Side-chain edits to a nanobody against a Legionella DUF3144 domain-containing protein

A largely helical surface that mixes nonpolar side chains with amides and charges poses a problem of balance. A binder has to cover the nonpolar parts without leaving buried polar groups unpaired. The DUF3144 domain-containing protein from Legionella presented such a site to a 121-residue nanobody. All structures and outcomes here were computed from predicted complexes, and none was measured.

Target sequence: MNATQNDALTAEEYTKAMNFVGQNLLSALQKSVEQLPNPLRSRQLVAQALSAFLTNTIYKQYPDNQDACEYMLDEITKLVKAQLKSIPQPQNA

Starting nanobody: QVQLVESGGGSVQAGGSLRLSCAASGVTGLIFIMGWFRQAPGKQREFVAAIQPVLERTYYADSVKGRFTITRDNAKNTMYLQMDSLKPEDTAVYYCNAIIRISGVNYKAYWGQGTQVTVSS

Residues are numbered sequentially along each chain, without an antibody numbering scheme. In the starting model, the binder's CDR1 placed L30 against target A82 and Q83, and F32 against target Y14 and M18. In CDR2, V54 and L55 lay on target K78 and L79, while R57 hydrogen-bonded to target Y71 and formed a salt bridge with E75. CDR3 reached target M18, N19, G22, Q23, Q83 and S86. A script chose the edits, all in the binder, and each trial was compared with the best design up to that point, called the working design.

Trial 1 combined L55Y and N97I, and predicted affinity was essentially unchanged. Leucine 55 had rested on target E75, K78 and L79, whereas tyrosine contacted only E75 and hydrogen-bonded to its backbone. The new bond may have offset the lost packing. Position 97 only grazed target A11 with either side chain. Neither edit was kept.

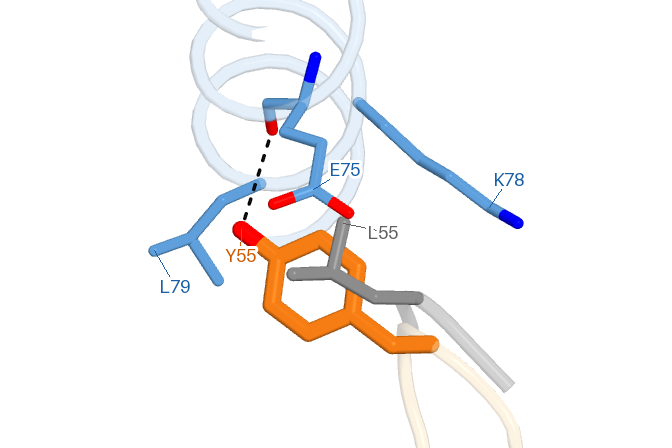
L55Y beside target E75, K78 and L79, with the old side chain gray, the new one orange and target residues blue. Here and below, any dashes link polar atoms that lie close in one sampled model; only those that persist from model to model count as bonds in the text.

Trial 2 introduced R101W and Y107F, and predicted affinity increased. Arginine 101 had hydrogen-bonded to target S86 and the backbone of Q83; tryptophan instead lay against Q83 and I87. Phenylalanine 107 lost the tyrosine's hydrogen bond to target Q83 but retained its packing on M18 and its backbone bond to N19. Nonpolar contact may suit this patch better than exposed hydrogen bonds, which compete with water, although neither edit was tested alone. Both entered the working design, in which binder F32 now rested on target L79.

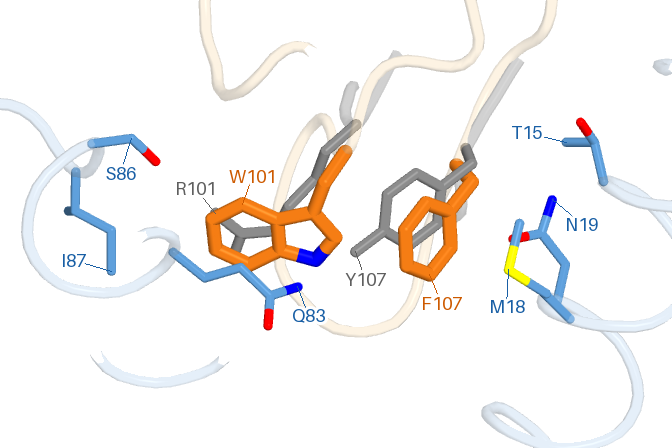
Y107F and R101W with target M18, N19, Q83, S86 and I87.

In trial 3, G29S, F32N, N97E and I99V had a negative predicted effect. Asparagine 32 lost the phenylalanine's contact with target L79, and serine 29 made no lasting contact. Valine 99 left target A11, which glutamate 97 now contacted, and the binder shifted on the target. Reduced nonpolar coverage was a plausible cause, and the edits were discarded.

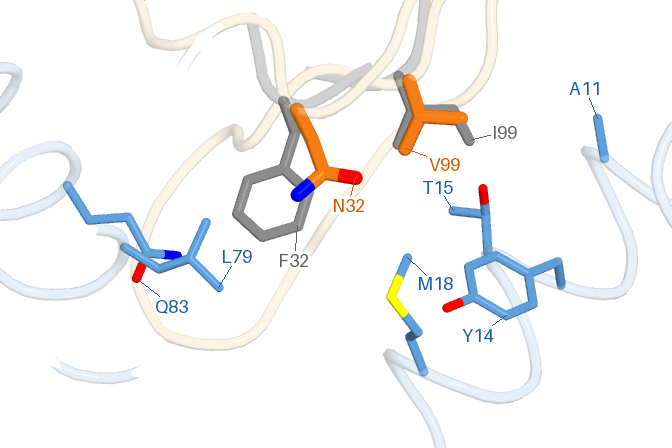
I99V and F32N with target A11, T15, M18 and L79.

Trial 4 paired L30F with R57G, and predicted affinity decreased sharply. No reliable binding arrangement emerged. Glycine could not supply the arginine's bonds to target Y71 and E75, and phenylalanine put a rigid ring where leucine had fitted against A82 and Q83. Either change could have been responsible, and both were dropped.

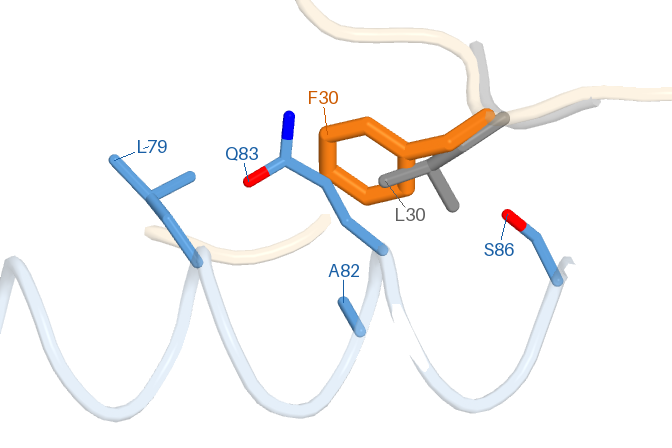
L30F with target L79, A82, Q83 and S86.

Trial 5, with F32Y and N106H, left predicted affinity about the same. Tyrosine 32 lay on target L79 as phenylalanine had, and histidine 106, like asparagine, only brushed target N19. These similar contacts were consistent with the neutral result, and the working design stood.

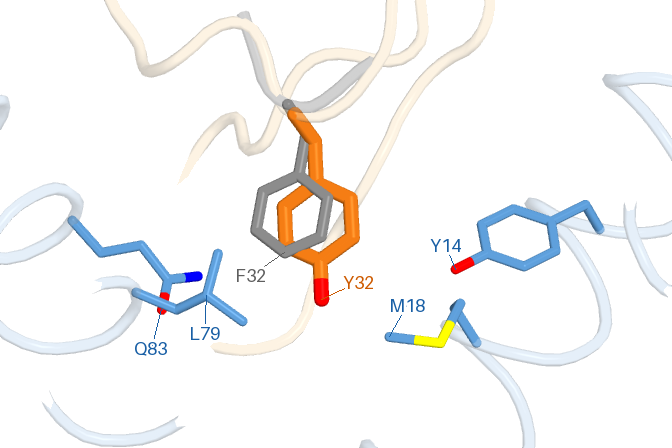
F32Y with target Y14, M18, L79 and Q83.

For F32R and I99S in trial 6, the predicted effect was neutral. Arginine 32 lay against target Y14 and M18 instead of L79, probably through its long aliphatic stem. Serine 99 exchanged the isoleucine's packing on target A11 for a hydrogen bond to T15. The binder shifted and picked up contacts with target D7 and T10, which may have balanced the losses. The pair was not adopted.

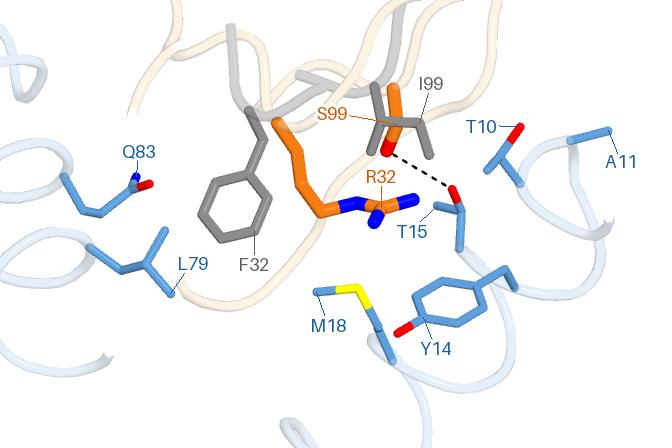
F32R and I99S with target A11, Y14, T15, M18 and L79.

Trial 7 made the edits L30S, I33V, L55Y and F107V, with a strongly negative predicted effect. The variant could not be placed on the target with confidence. It shrank the side chains that had covered target A82 and Q83 (L30), Y14 (I33) and M18 (F107), so a cumulative loss of packing was a likely explanation. None of the edits was retained.

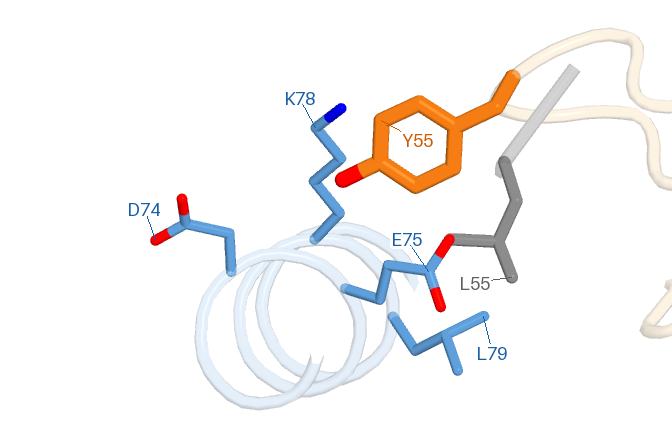
L55Y, with the variant overlaid on the earlier design's pose, near target E75, K78 and L79.

In trial 8, L30H and I99W greatly decreased predicted affinity. The modelled placement was again uncertain. Histidine brought a polar ring to the leucine's site on target A82 and Q83, and tryptophan may have been too bulky where isoleucine had met A11. Both were rejected.

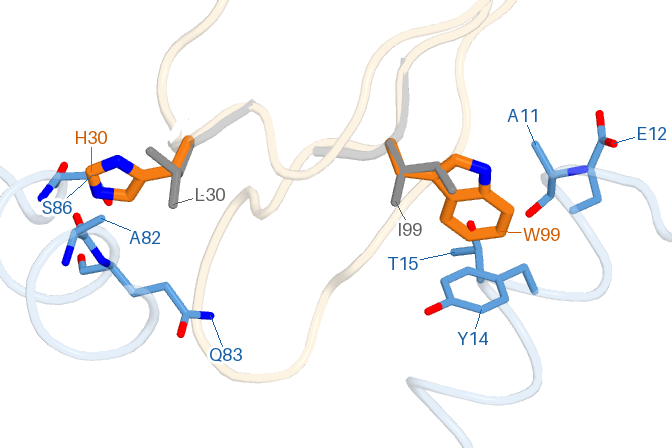
I99W and L30H, overlaid on the earlier design's pose, near target A11, Y14, A82 and Q83.

Trial 9 comprised F32E, W101R, F107Y and K108E, and predicted affinity decreased. The restored arginine 101 contacted target Q83 but not I87, while tyrosine 107 kept the contacts with M18 and N19. Glutamate 32 only skimmed target L79 and Q83, and position 108 remained at the margin near T15. The result agreed with trial 2, although the two added negative charges may also have contributed. The working design was unchanged.

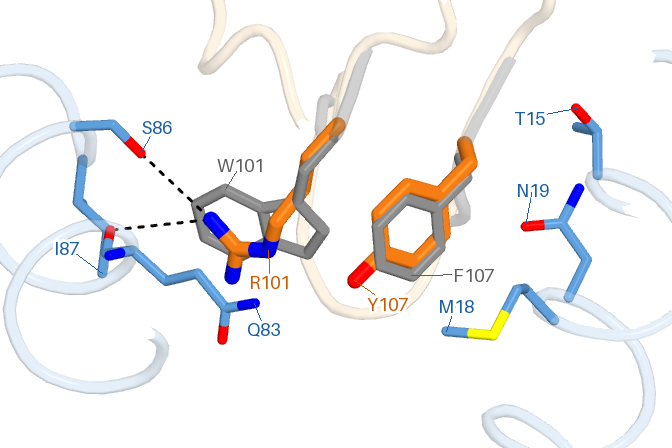
F107Y and W101R with target M18, N19, Q83, S86 and I87.

Trial 10 brought together V54A, W101R, N106G and A109H, and the predicted effect was strongly negative. No dependable complex was obtained. Alanine offered less surface than valine to target K78, L79 and A82, the ring that had covered I87 was gone, and histidine added bulk beside A11. Position 106 had made little contact beforehand. The contributions could not be separated, and the set was dropped.

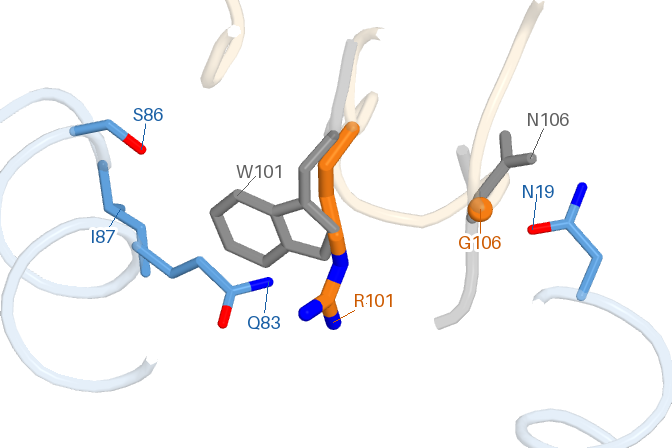
W101R and N106G, overlaid on the earlier design's pose, near target N19, Q83, S86 and I87.

With L30R and N97D in trial 11, predicted affinity decreased steeply. The binder's position on the target was left unresolved. Both edits introduced charge, one at the leucine's contact with target A82 and Q83 and the other at the edge near A11. Position 30 had been more closely engaged and was thus the likelier cause. Neither edit was kept.

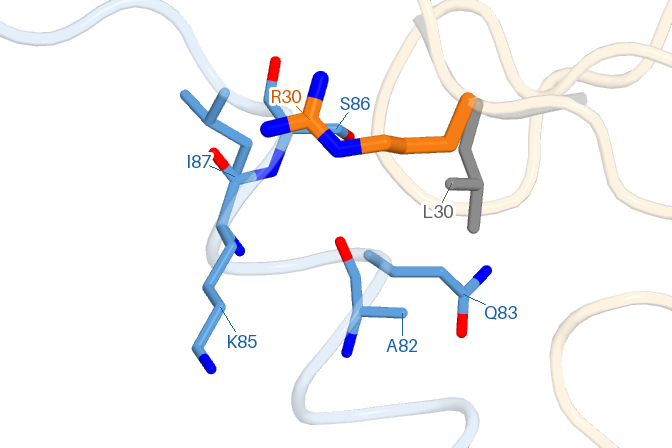
L30R, overlaid on the earlier design's pose, near target A82, Q83 and S86.

Trial 12 tested R57E and A109W, which had a large negative predicted effect. The model gave no trustworthy arrangement. Glutamate 57 would face target E75 with a like charge in place of a salt bridge, and tryptophan 109 might crowd the spot where alanine had touched A11. Both were discarded.

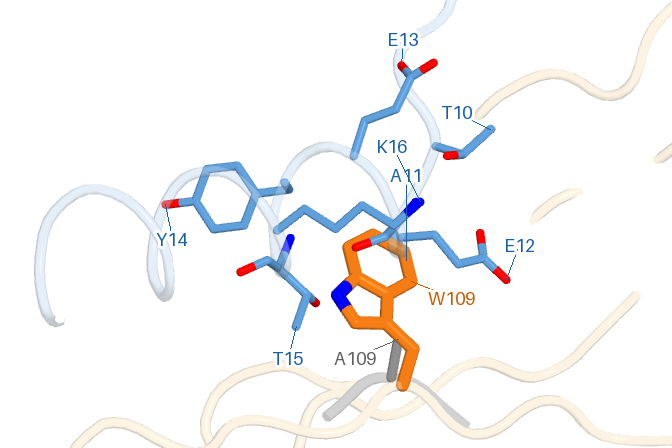
A109W, overlaid on the earlier design's pose, near target A11, E12 and T15.

Trial 13 applied F32L, W101Y, F107E and A109P, and predicted affinity decreased greatly. With no reliable complex to inspect, the cause could only be inferred. Glutamate 107 put a charge where a ring had covered target M18, proline 109 may have distorted the backbone near A11, and tyrosine 101 offered a smaller ring to Q83 and I87. The edits were set aside.

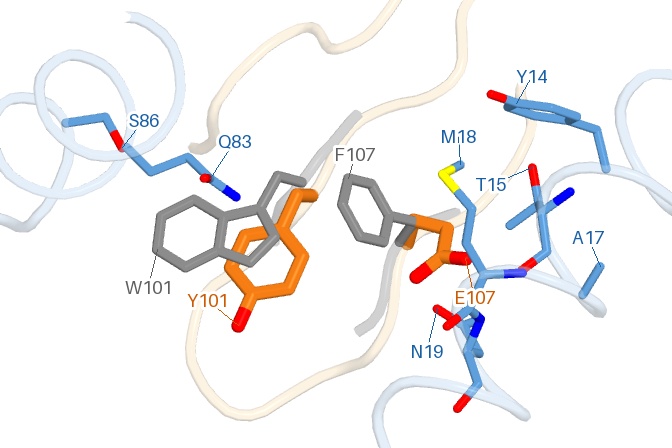
W101Y and F107E, overlaid on the earlier design's pose, near target M18, N19, Q83 and S86.

In trial 14, the predicted effect of L55Y and I99S was strongly negative. No confident placement was found after replacing the side chains that had packed on target E75, K78 and L79 (L55) and A11 (I99). Each edit had appeared in a neutral trial, but with a different partner and, for L55Y, in a different background. The contacts did not explain the discrepancy, and the pair was rejected.

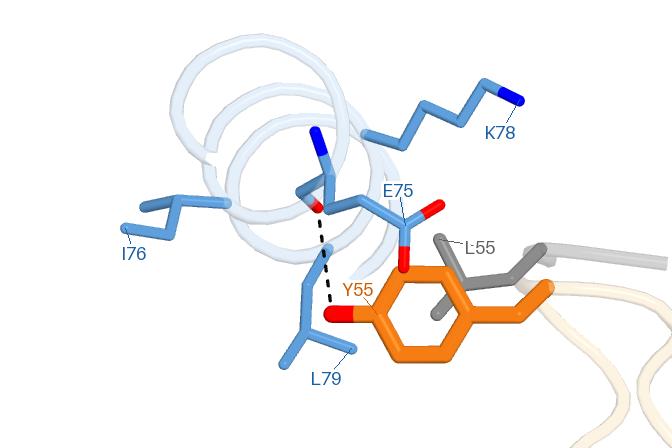
L55Y with target E75, K78 and L79.

Trial 15 joined L30F to N97Q, and predicted affinity decreased markedly. Phenylalanine 30 still lay against target A82 and Q83, and glutamine 97 remained marginal at A11. Elsewhere, binder I99 and W111 lost their packing on target A11, while framework residues gained contacts with D7 and A8. The ring may have altered how the binder sat, but the local contacts did not account for so large a loss. The working design stayed in place.

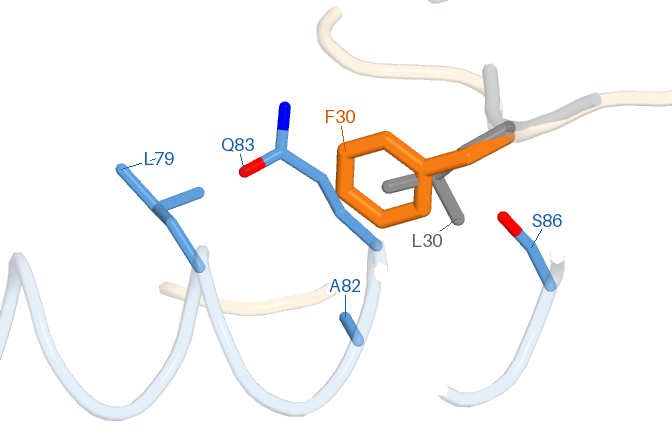
L30F with target L79, A82, Q83 and S86.

Trial 16 introduced G29L, F32L, S103G and A109T, and the predicted effect was positive. Alanine 109 had simply touched target A11, whereas threonine hydrogen-bonded to the A11 backbone and to T15, and packed against E12. Leucine 32 contacted target M18 instead of L79, leucine 29 lightly reached S86, I87 and P88, and position 103 stayed clear of the target. Binder N106 also regained a hydrogen bond to target Q23. The small hydroxyl-bearing threonine offered the clearest explanation, though it was not isolated. All four edits were carried forward.

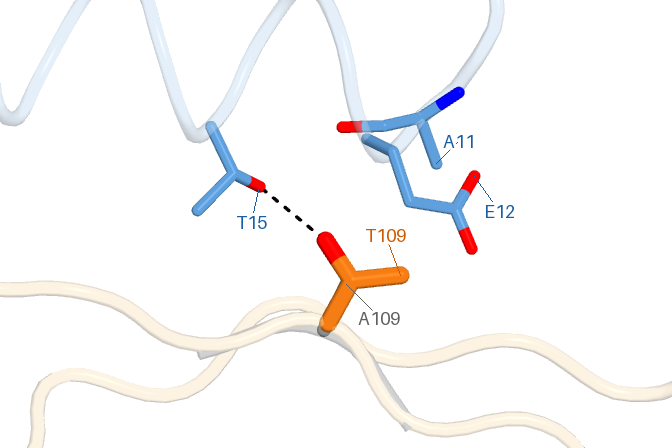
A109T with target A11, E12 and T15.

In trial 17, L29G, L32F, I102L and T109A decreased predicted affinity. Alanine 109 lost the hydrogen bonds to target A11 and T15, phenylalanine 32 returned to L79, and glycine 29 no longer approached I87 or P88. Position 102 had no lasting target contact with either side chain. Because G103 remained, the result suggested that the preceding gain came from positions 29, 32 or 109. The edits were not kept.

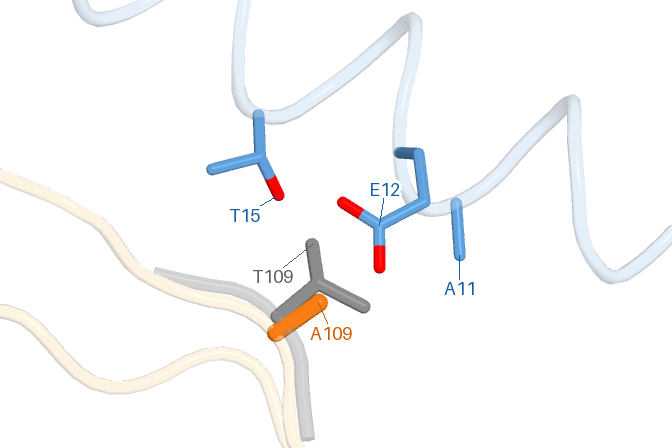
T109A with target A11, E12 and T15.

Trial 18 combined V54A, N97I, W101I and T109F, with a severely negative predicted effect. The complex could not be modelled reliably. Phenylalanine 109 lacked the hydroxyl suited to target A11 and T15, and the smaller residues at 54 and 101 probably covered less of target L79 and I87. The set was discarded.

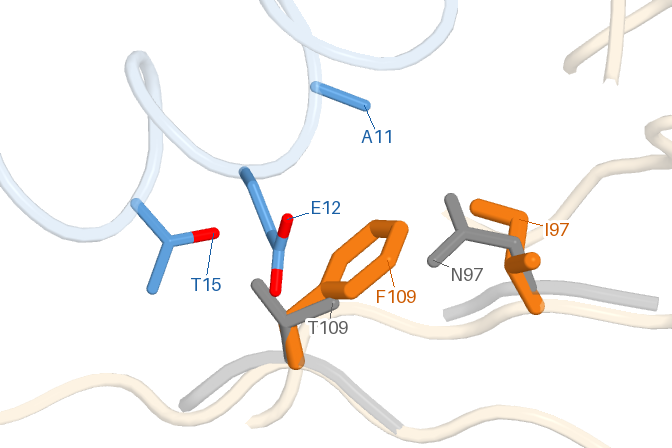
T109F and N97I, overlaid on the earlier design's pose, near target A11, E12 and T15.

Trial 19 made the edits L55H, R57N, Y59M and W101H, and predicted affinity decreased substantially. Histidine 55 hydrogen-bonded to target E75 but gave up L79. Asparagine 57 lost the bonds to target Y71 and E75, and histidine 101 only grazed Q83 and S86. Position 59 was out of contact before and after. The new hydrogen bonding apparently could not make up for the lost salt bridge and packing, and the edits were rejected.

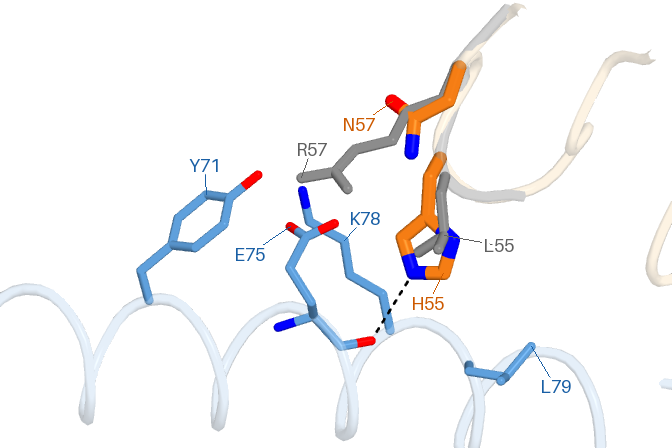
L55H and R57N with target Y71, E75, K78 and L79.

The best design overall came from trial 16 and carried G29L, F32L, R101W, S103G, Y107F and A109T. Its predicted affinity was far higher than that of the starting nanobody, and its interface was modelled with moderate confidence.

Final nanobody: QVQLVESGGGSVQAGGSLRLSCAASGVTLLILIMGWFRQAPGKQREFVAAIQPVLERTYYADSVKGRFTITRDNAKNTMYLQMDSLKPEDTAVYYCNAIIWIGGVNFKTYWGQGTQVTVSS

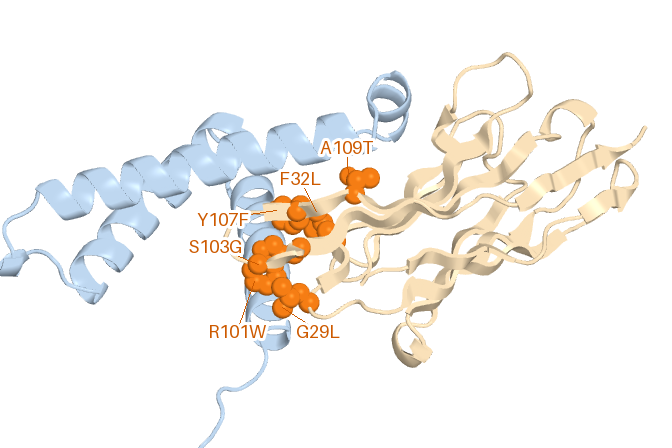
The whole final complex, with the target pale blue, the binder pale orange and side chains that differ from the start as orange spheres.

The predictions favored nonpolar coverage of this target's helices, supported by a few well-placed polar groups. The preferred binder residues were leucine at 30 against target A82 and Q83, valine and leucine at 54 and 55 around target L79, tryptophan at 101 on target Q83 and I87, and phenylalanine at 107 on target M18. Polar support came from arginine at 57, paired with target Y71 and E75, and threonine at 109, bonded to target A11 and T15. Position 32 was more permissive, with leucine, aromatic residues and arginine all finding nonpolar contacts. The predictions disfavored replacing L30 or R57, shrinking V54 or W101, and placing a bulky residue at 109 or a short polar or acidic one at 32. Because edits were always made in groups, these preferences remain inferences from combinations.